# Fitting a helical minibinder to shikimate kinase

The surface of shikimate kinase covered by this binder centers on two helical stretches and the loop between them. Methionines, prolines, a valine and a phenylalanine form a greasy patch there, bordered by arginines and lysines. The 75-residue minibinder lays its second helix across the patch, while its third reaches a smaller site nearby.

Target sequence: MVIGIFGESCTGKSTLAEKISSKLPCEVFSGKDYLRLAKNENIAKSLFQKKLTAAVNEGNIIYVIAEPEHLPLLPVGALRILVTADLELIKSRFTQRMRGNLPTPVAMMLEKRHGCFDSHPYDIHVISEESDLDEICAQILNKQTQSPIA

Starting binder: NKYVEIVRRYRKEFKKAADEKDKEMLKYKVKMFKYYVQYFEMLLEKNPDNKELKEAIDEANKALDILIKKLLASQ

This is the structural model for those sequences.
């Protein structure tokens, strides 16, 4: 099974990925982690696309996506999970992780990019601090048992 | 060039965080640097003839490639 978890920074994508991987043995990739697969970036990306395509039917991979340009790397048959949060929650979390430093240019870019994933197709929508992650994990595990892996 | 000075300041801050071995802070410094580049690109769209912004974006993109590679190697 391939699970694409996509959304803006600080929406809780990593928390969801950790929760899923605690219940399902998975490889976890995020962003440009695929660059570890080869020295050449195009080769690394190609190897990663092949790896994801194979994992649709065998094995489990989570790909955490924070940039829309990485969405095309998800194969047909991937489970697509959109994670969203209120803009003020995103800003608050970014400020906390930077230990109280959110420069005005960074805040402006967070605002400008807010909602940039909302028009992309998804199978599951997780709303940060509103959705029950245990229920979401149960939905994912149920889809894994119903998958045409066999 | 005031935009290049910002880029060079962030390279220095990244080095400090790397010396402190704070891997989580390094990840957020790279994200913050990417957002600064996007901000400069937005300013350039409003004033396409600004050579100082073009220089800063070029220097920032080169630095960002190096920083990302260093972050991946530290894992």
């Amino acid at each position: 099974m391939v699970i694409g978890i996509f959304g803006e920074s600080c929406t809780g994508k990593s928390t969801l990925a950790e929760k899923i991987s605690s219940k399902l043995p998975c490889e976890v990739f995020s962003g440009k982690d695929y660059l570890r697969l080869a020295k050449n970036e195009n080769i690394a990306k190609s190897l990663f696309q092949k790896k994801l395509t194979a994992a649709v039917n065998e094995g489990n991979i989570i790909y955490v996506i924070a940039e829309p340009e990485h969405l095309p790397l998800l194969p047909v048959g991937a489970l697509r999970i959109l994670v969203t949060a209120d803009l003020e929650l995103i800003k608050s979390r970014f400020t906390q992780r930077m230990r109280g430093n959110l420069p005005t240019p960074v805040a402006m870019m967070l605002e400008k990019r807010h909602g940039c994933f909302d028009s992309h197709p998804y199978d599951i929508h997780v709303i940060s601090e509103e959705s029950d992650l245990d229920e979401i994990c149960a939905q994912i595990l149920n889809k894994q048992t119903q998958s045409p892996i066999a | 060039n005031k935009y290049v000075e910002i880029v060079r300041r962030y390279r220095k801050e990244f080095k400090k965080a790397a010396d402190e071995k704070d891997k989580e802070m390094l990840k957020y410094k790279v994200k913050m640097f990417k957002y600064y580049v996007q901000y400069f690109e937005m300013l350039l769209e409003k004033n396409p003839d600004n050579k100082e912004l073009k220089e800063a974006i070029d220097e920032a993109n080169k630095a960002l490639d190096i920083l990302i590679k260093k972050l991946l190697a530290s894992q």

All structures and binding effects here come from computation, and only experiments could confirm them. Each mutant is built on, and compared with, the best design so far, called the parent. Target residues are labeled as such, and all others belong to the binder.

## The outer helices and the rim

D19E+A63N changes residues in helices 1 and 3, neither in steady contact with the target. The predicted effect is positive, and the mutant becomes the parent. The new side chains make no lasting contact either, so the interface offers no explanation.

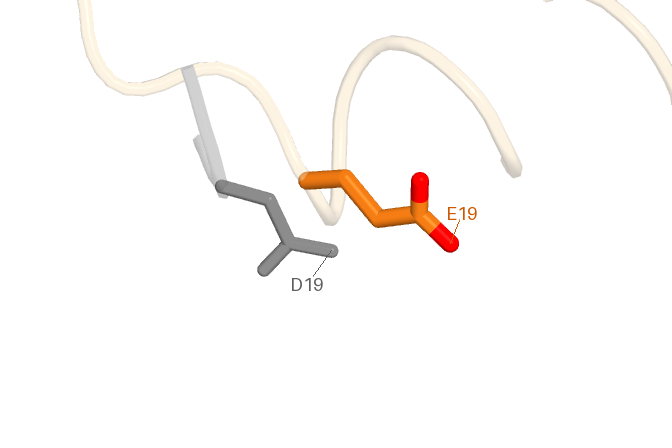
D19E, with the old side chain gray and the new one orange; target residues, blue in close-ups, are too distant to appear here. These views use one predicted model apiece and draw its polar contacts as dashes; the text follows the consensus of the predictions, so the two can differ.

In Y28N+Q38E+Q75N, the original residues meet target R97, M109 and R36, respectively. Predicted affinity is about the same, and the parent stays. Position 28 loses its hydrogen bond to target R97, while E38 pairs with target R113 but approaches the negative target E67. Gains and losses may cancel.

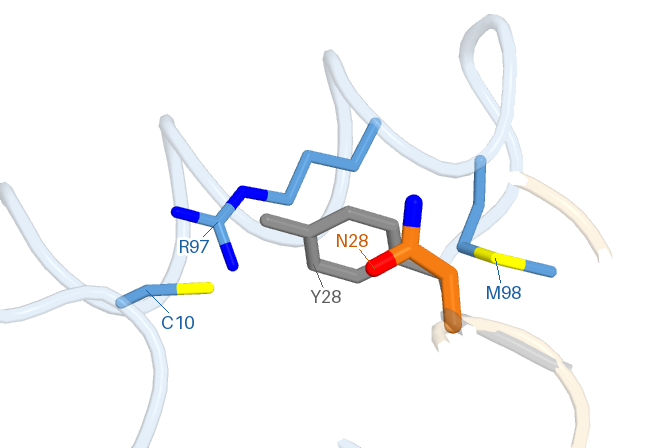
Y28N beside target C10, R97 and M98.

## Around target F94 and R97

K31L replaces a helix 2 lysine that rests on target F94. This mutant is predicted to bind worse. Leucine still touches the ring, but three hydrogen bonds to the target disappear elsewhere, suggesting that a greasier side chain alone is not enough here.

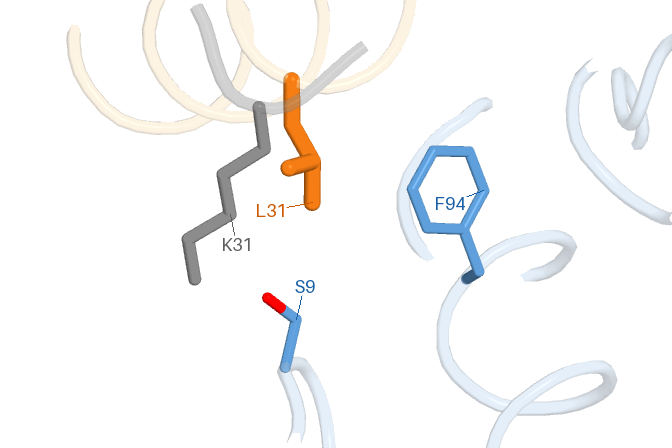
K31L with target S9 and F94.

K31D gives that same neighbor of target F94 a negative charge. It is expected to help, and is carried forward. Aspartate forms a hydrogen bond with target S9 and a salt bridge with target R97. An acid probably suits this spot because it can accept hydrogen bonds and complements the nearby arginine.

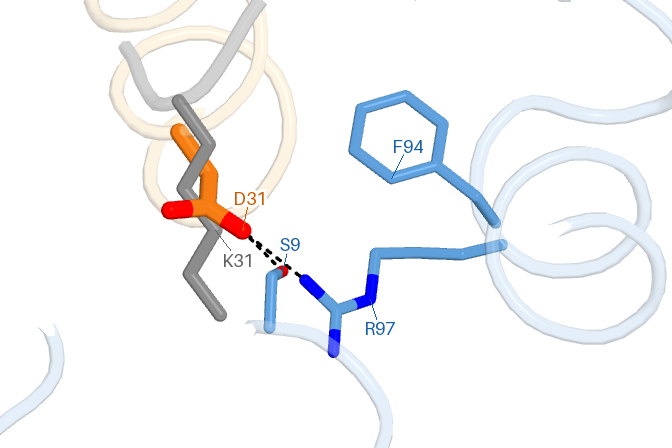
K31D among target S9, F94 and R97.

## Helix 2 across the hydrophobic patch

K29S+I57F+D58E alters a lysine that grazes target M98 and two helix 3 residues off the interface. Predicted affinity is much lower. S29 has no stable target contact, though so small a loss hardly explains the drop.

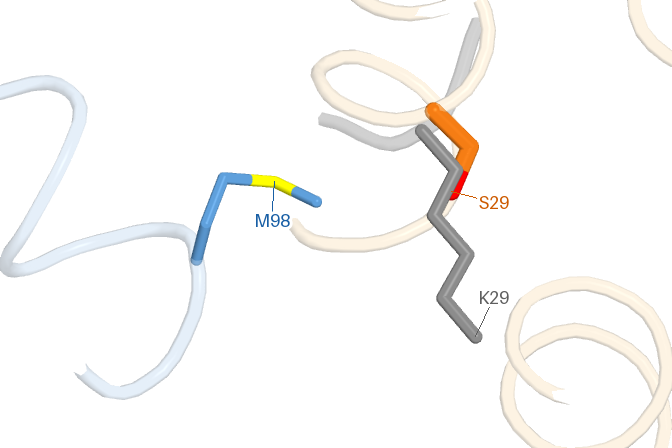
K29S near target M98.

Y28M+M32I+Q38E changes the tyrosine against target R97, the methionine on target F94, M98 and P103, and the glutamine beside target M109 and R113. The predicted effect is strongly negative. M28 gains contacts, but I32 does not reach target P103, and M25 leaves target M98 and R99. Isoleucine, branched close to the backbone, may fit poorly, although its effect is not isolated.

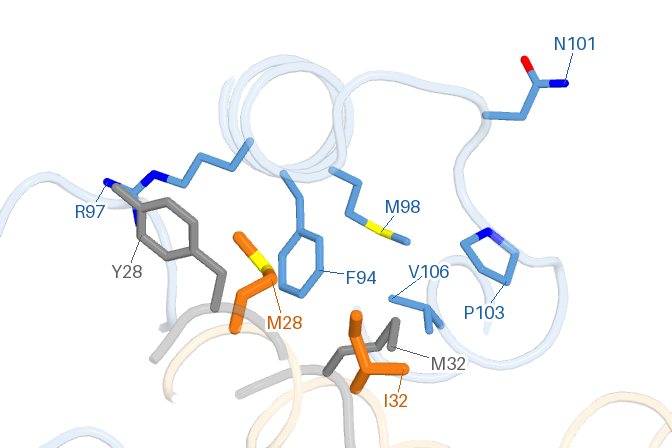
M32I and Y28M facing target F94, R97, M98 and P103.

M32Q+Q38F+M42Q revisits positions 32 and 38 and also replaces the methionine lying on target M109 and K112. The mutant is predicted to bind far worse, and it cannot be placed reliably on the target. Making two hydrophobic contact residues polar is a plausible cause.

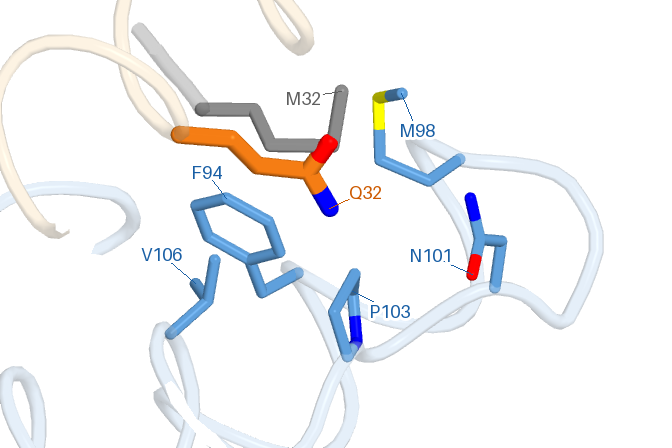
M32Q overlaid on the parent's pose, near target F94, M98, P103 and V106.

K34N+Y39V+M42Q combines the same methionine swap with changes to a lysine brushing target E67 and a tyrosine covering target P105, M108 and M109. Predicted affinity falls sharply, with no trustworthy bound structure to inspect. Valine may be too small to stand in for the ring, but M42Q could also be responsible.

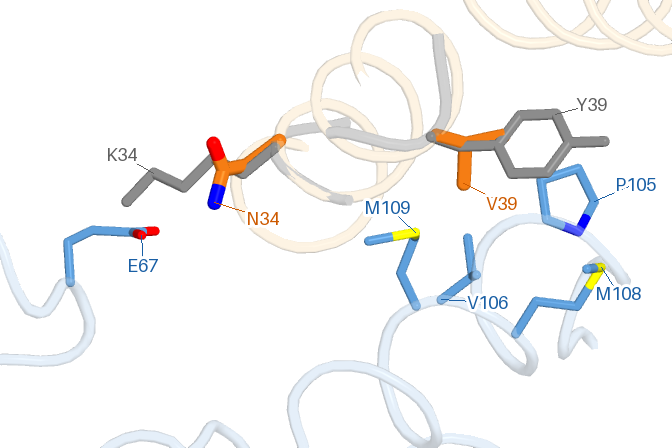
Y39V and K34N overlaid on the parent's pose, with target E67, P105, M108 and M109.

Y28A+M32L+Q38K returns to the trio touching target R97, the patch around target F94, and target M109 and R113. Predicted affinity is higher, making this the new parent. A28 still touches target R97, L32 adds target V106 to methionine's contacts, and K38 pairs with target E67 despite the like charge of target R113. Leucine may fill the patch more snugly, though the credit belongs to the set.

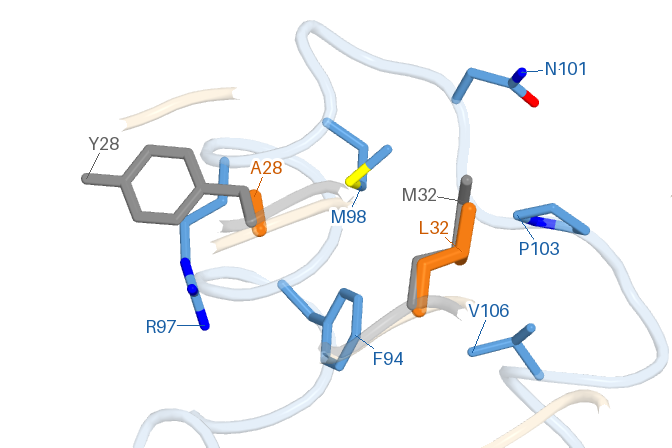
M32L and Y28A against target F94, R97, M98, P103 and V106.

A28E+L32M+K38Q puts an acid in place of the alanine beside target R97 and reverts the residues reaching target V106 and E67. Together they are expected to hurt. Both of those contacts vanish, and E28 forms a salt bridge with target R97 while D31 loses its own. The two acids may compete for one arginine.

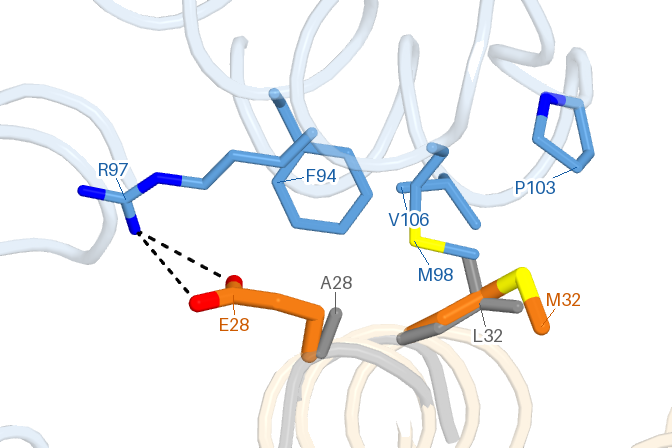
L32M and A28E with target F94, R97, M98 and V106.

## Target P105, M98 and the helix 3 site

Y36W+L72N changes a tyrosine on target P103, P105 and V106 and a leucine on target D33 and L35. The predicted effect is neutral, so the parent is kept. Tryptophan holds the same partners, while N72 only skims the target. Position 36 seems to accept another aromatic ring, and the leucine's packing may matter little.

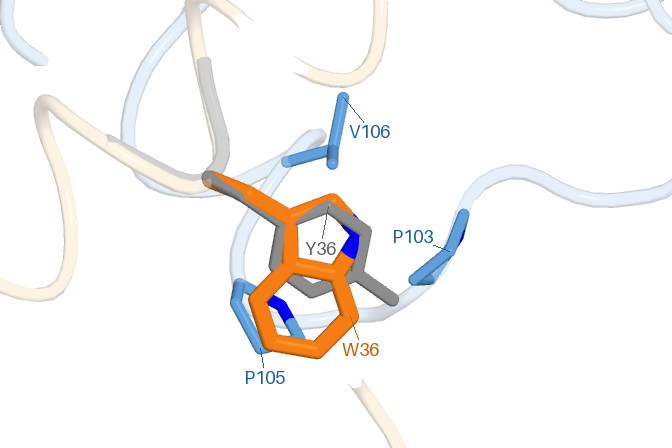
Y36W over target P103, P105 and V106.

A28E+K29L+D65Q replaces the alanine on target R97, the lysine grazing target M98 and an aspartate paired with target K32. Predicted binding is far worse, and no dependable bound arrangement emerges. Removing the aspartate's charge could contribute, as could either helix 2 mutation.

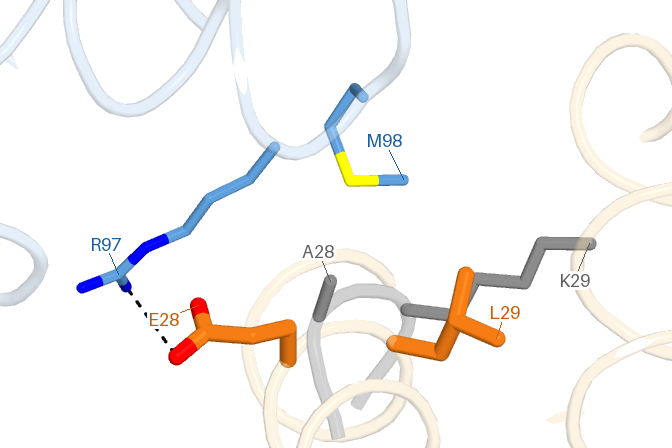
A28E and K29L near target R97 and M98.

K29S on its own changes just that lysine at the edge of target M98. It is expected to hurt badly, again leaving the binder's placement uncertain. The lysine evidently matters more than its light contact suggests, perhaps by supporting the helix or the binder's charge balance.

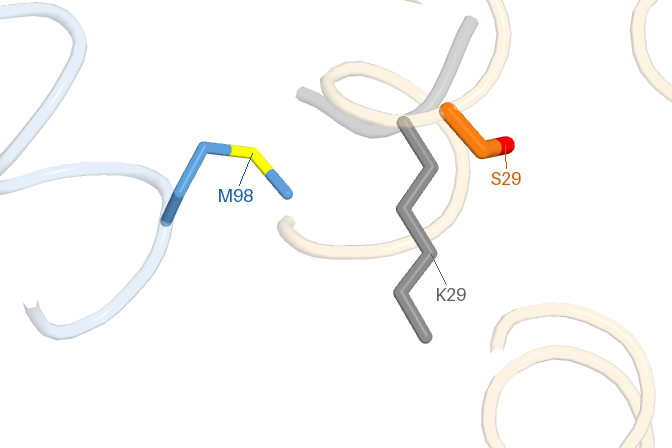
K29S overlaid on the parent's pose beside target M98.

I6N+K29T puts threonine at the same position and replaces a helix 1 isoleucine resting on target P105. Predicted affinity is much lower. T29 still grazes target M98, while N6 has no steady partner. Losing either the lysine or the hydrophobic contact could account for this.

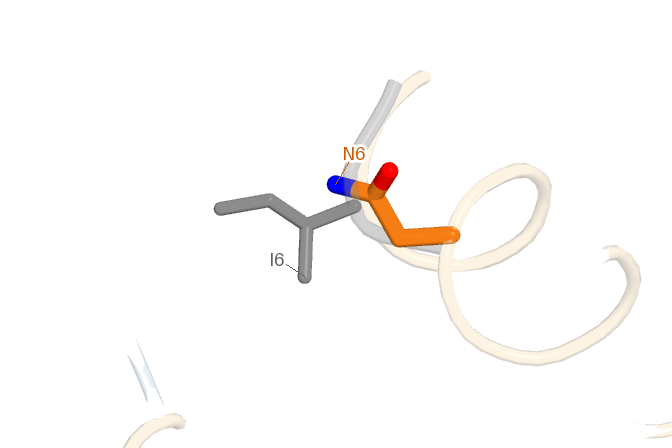
I6N, with the parent overlaid on the new pose and no target residue close enough to draw.

## From the center of the patch to its edges

D31E+L32M lengthens the acid touching target S9, F94 and R97 and swaps the leucine in the middle of the patch. Predicted binding is essentially unchanged, and the parent remains. E31 keeps the hydrogen bond to target S9 without the salt bridge, and M32 loses target V106. Neither lost contact appears indispensable.

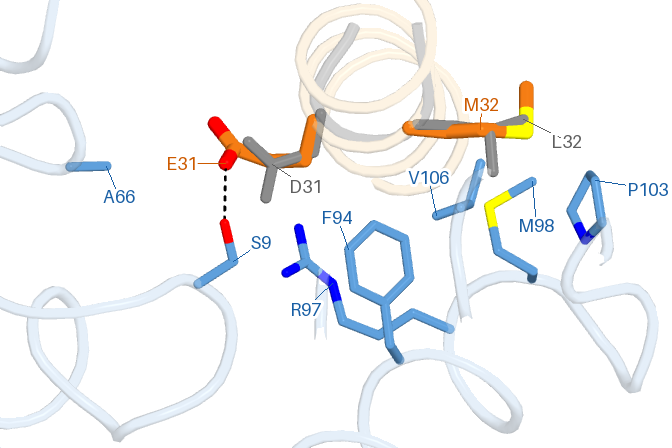
L32M and D31E with target S9, F94, R97 and V106.

R9F+K38Q+A56M changes an arginine on target P103, the lysine between target E67 and R113, and an alanine off the interface. The mutant is predicted to bind better and takes over as parent. F9 lies against target P103, Q38 hydrogen-bonds to target R113, and M56 makes no steady contact. Aromatic rings pack well on proline, and glutamine removes a repulsion between positive charges, so either may contribute.

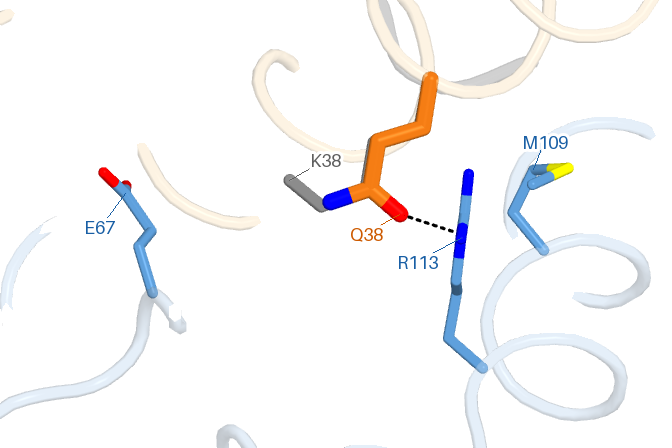
K38Q among target E67, M109 and R113.

L32M+Y39E alters the central leucine and the tyrosine spanning target P105, M108 and M109. The predicted effect is large and negative. M32 retains leucine's partners, whereas E39 gives up target P105 and M108 for a salt bridge with target K112. Since methionine is tolerated in another mutant, the missing ring is the likelier cause.

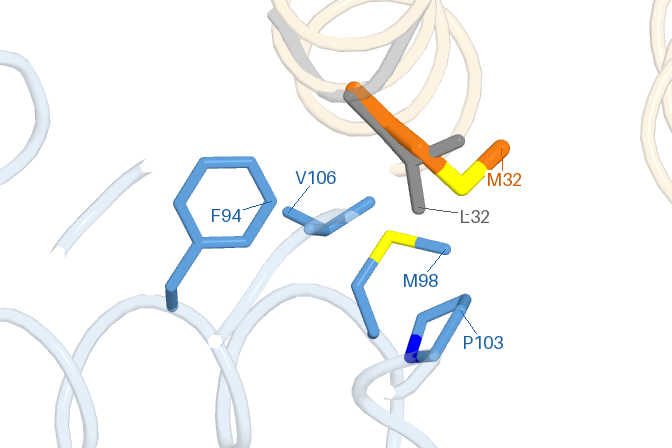
L32M against target F94, M98, P103 and V106.

K27E+Y36E puts acids in place of a lysine skimming target R97 and the tyrosine on target P103, P105 and V106. Predicted affinity drops steeply. E27 remains peripheral, and E36 manages only a faint touch on target P105. A charged side chain is probably a poor cover for this nonpolar surface.

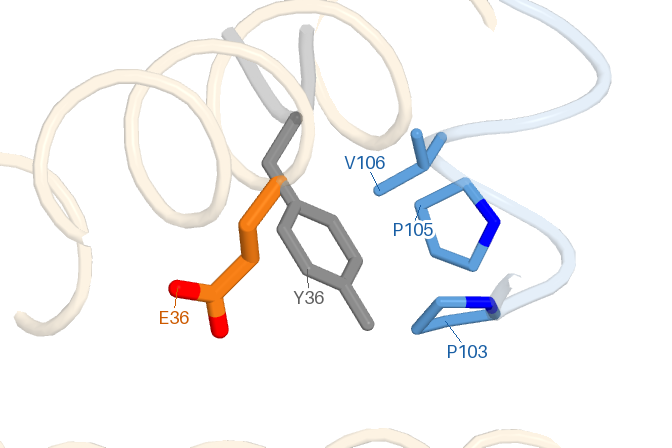
Y36E beside target P103, P105 and V106.

## The whole interface

The best design carries R9F+D19E+Y28A+K31D+M32L+A56M+A63N, with position 38 back at its original glutamine. It is predicted to bind far better than the starting binder, and its interface is modelled with confidence.

Final binder: NKYVEIVRFYRKEFKKAAEEKDKEMLKAKVDLFKYYVQYFEMLLEKNPDNKELKEMIDEANKNLDILIKKLLASQ

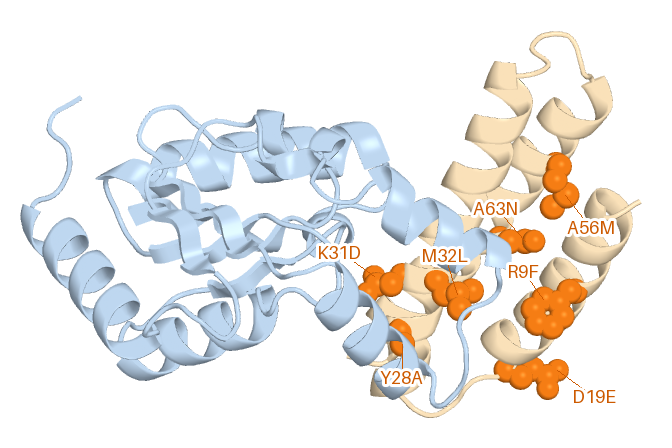
The final complex, with the target pale blue, the binder pale orange and side chains that differ from the start as orange spheres.

The predictions favor a hydrophobic face on helix 2: leucine or methionine at 32 over target F94 and M98, an aromatic ring at 36 against the target's prolines, and tyrosine at 39 across target P105, M108 and M109. Y35, never mutated, and M42, never mutated alone, extend that face, while I6 and F9 flank it from helix 1.

At the rim, they favor an acid at 31 near target S9 and R97, and lysine at 29, for reasons the contacts leave unclear. Position 28 can be small, and a neutral glutamine at 38 sits comfortably between opposite target charges. The changes to avoid, on these predictions, are replacing K29 and putting polar or charged side chains on the central hydrophobic patch, even when a new salt bridge comes with them.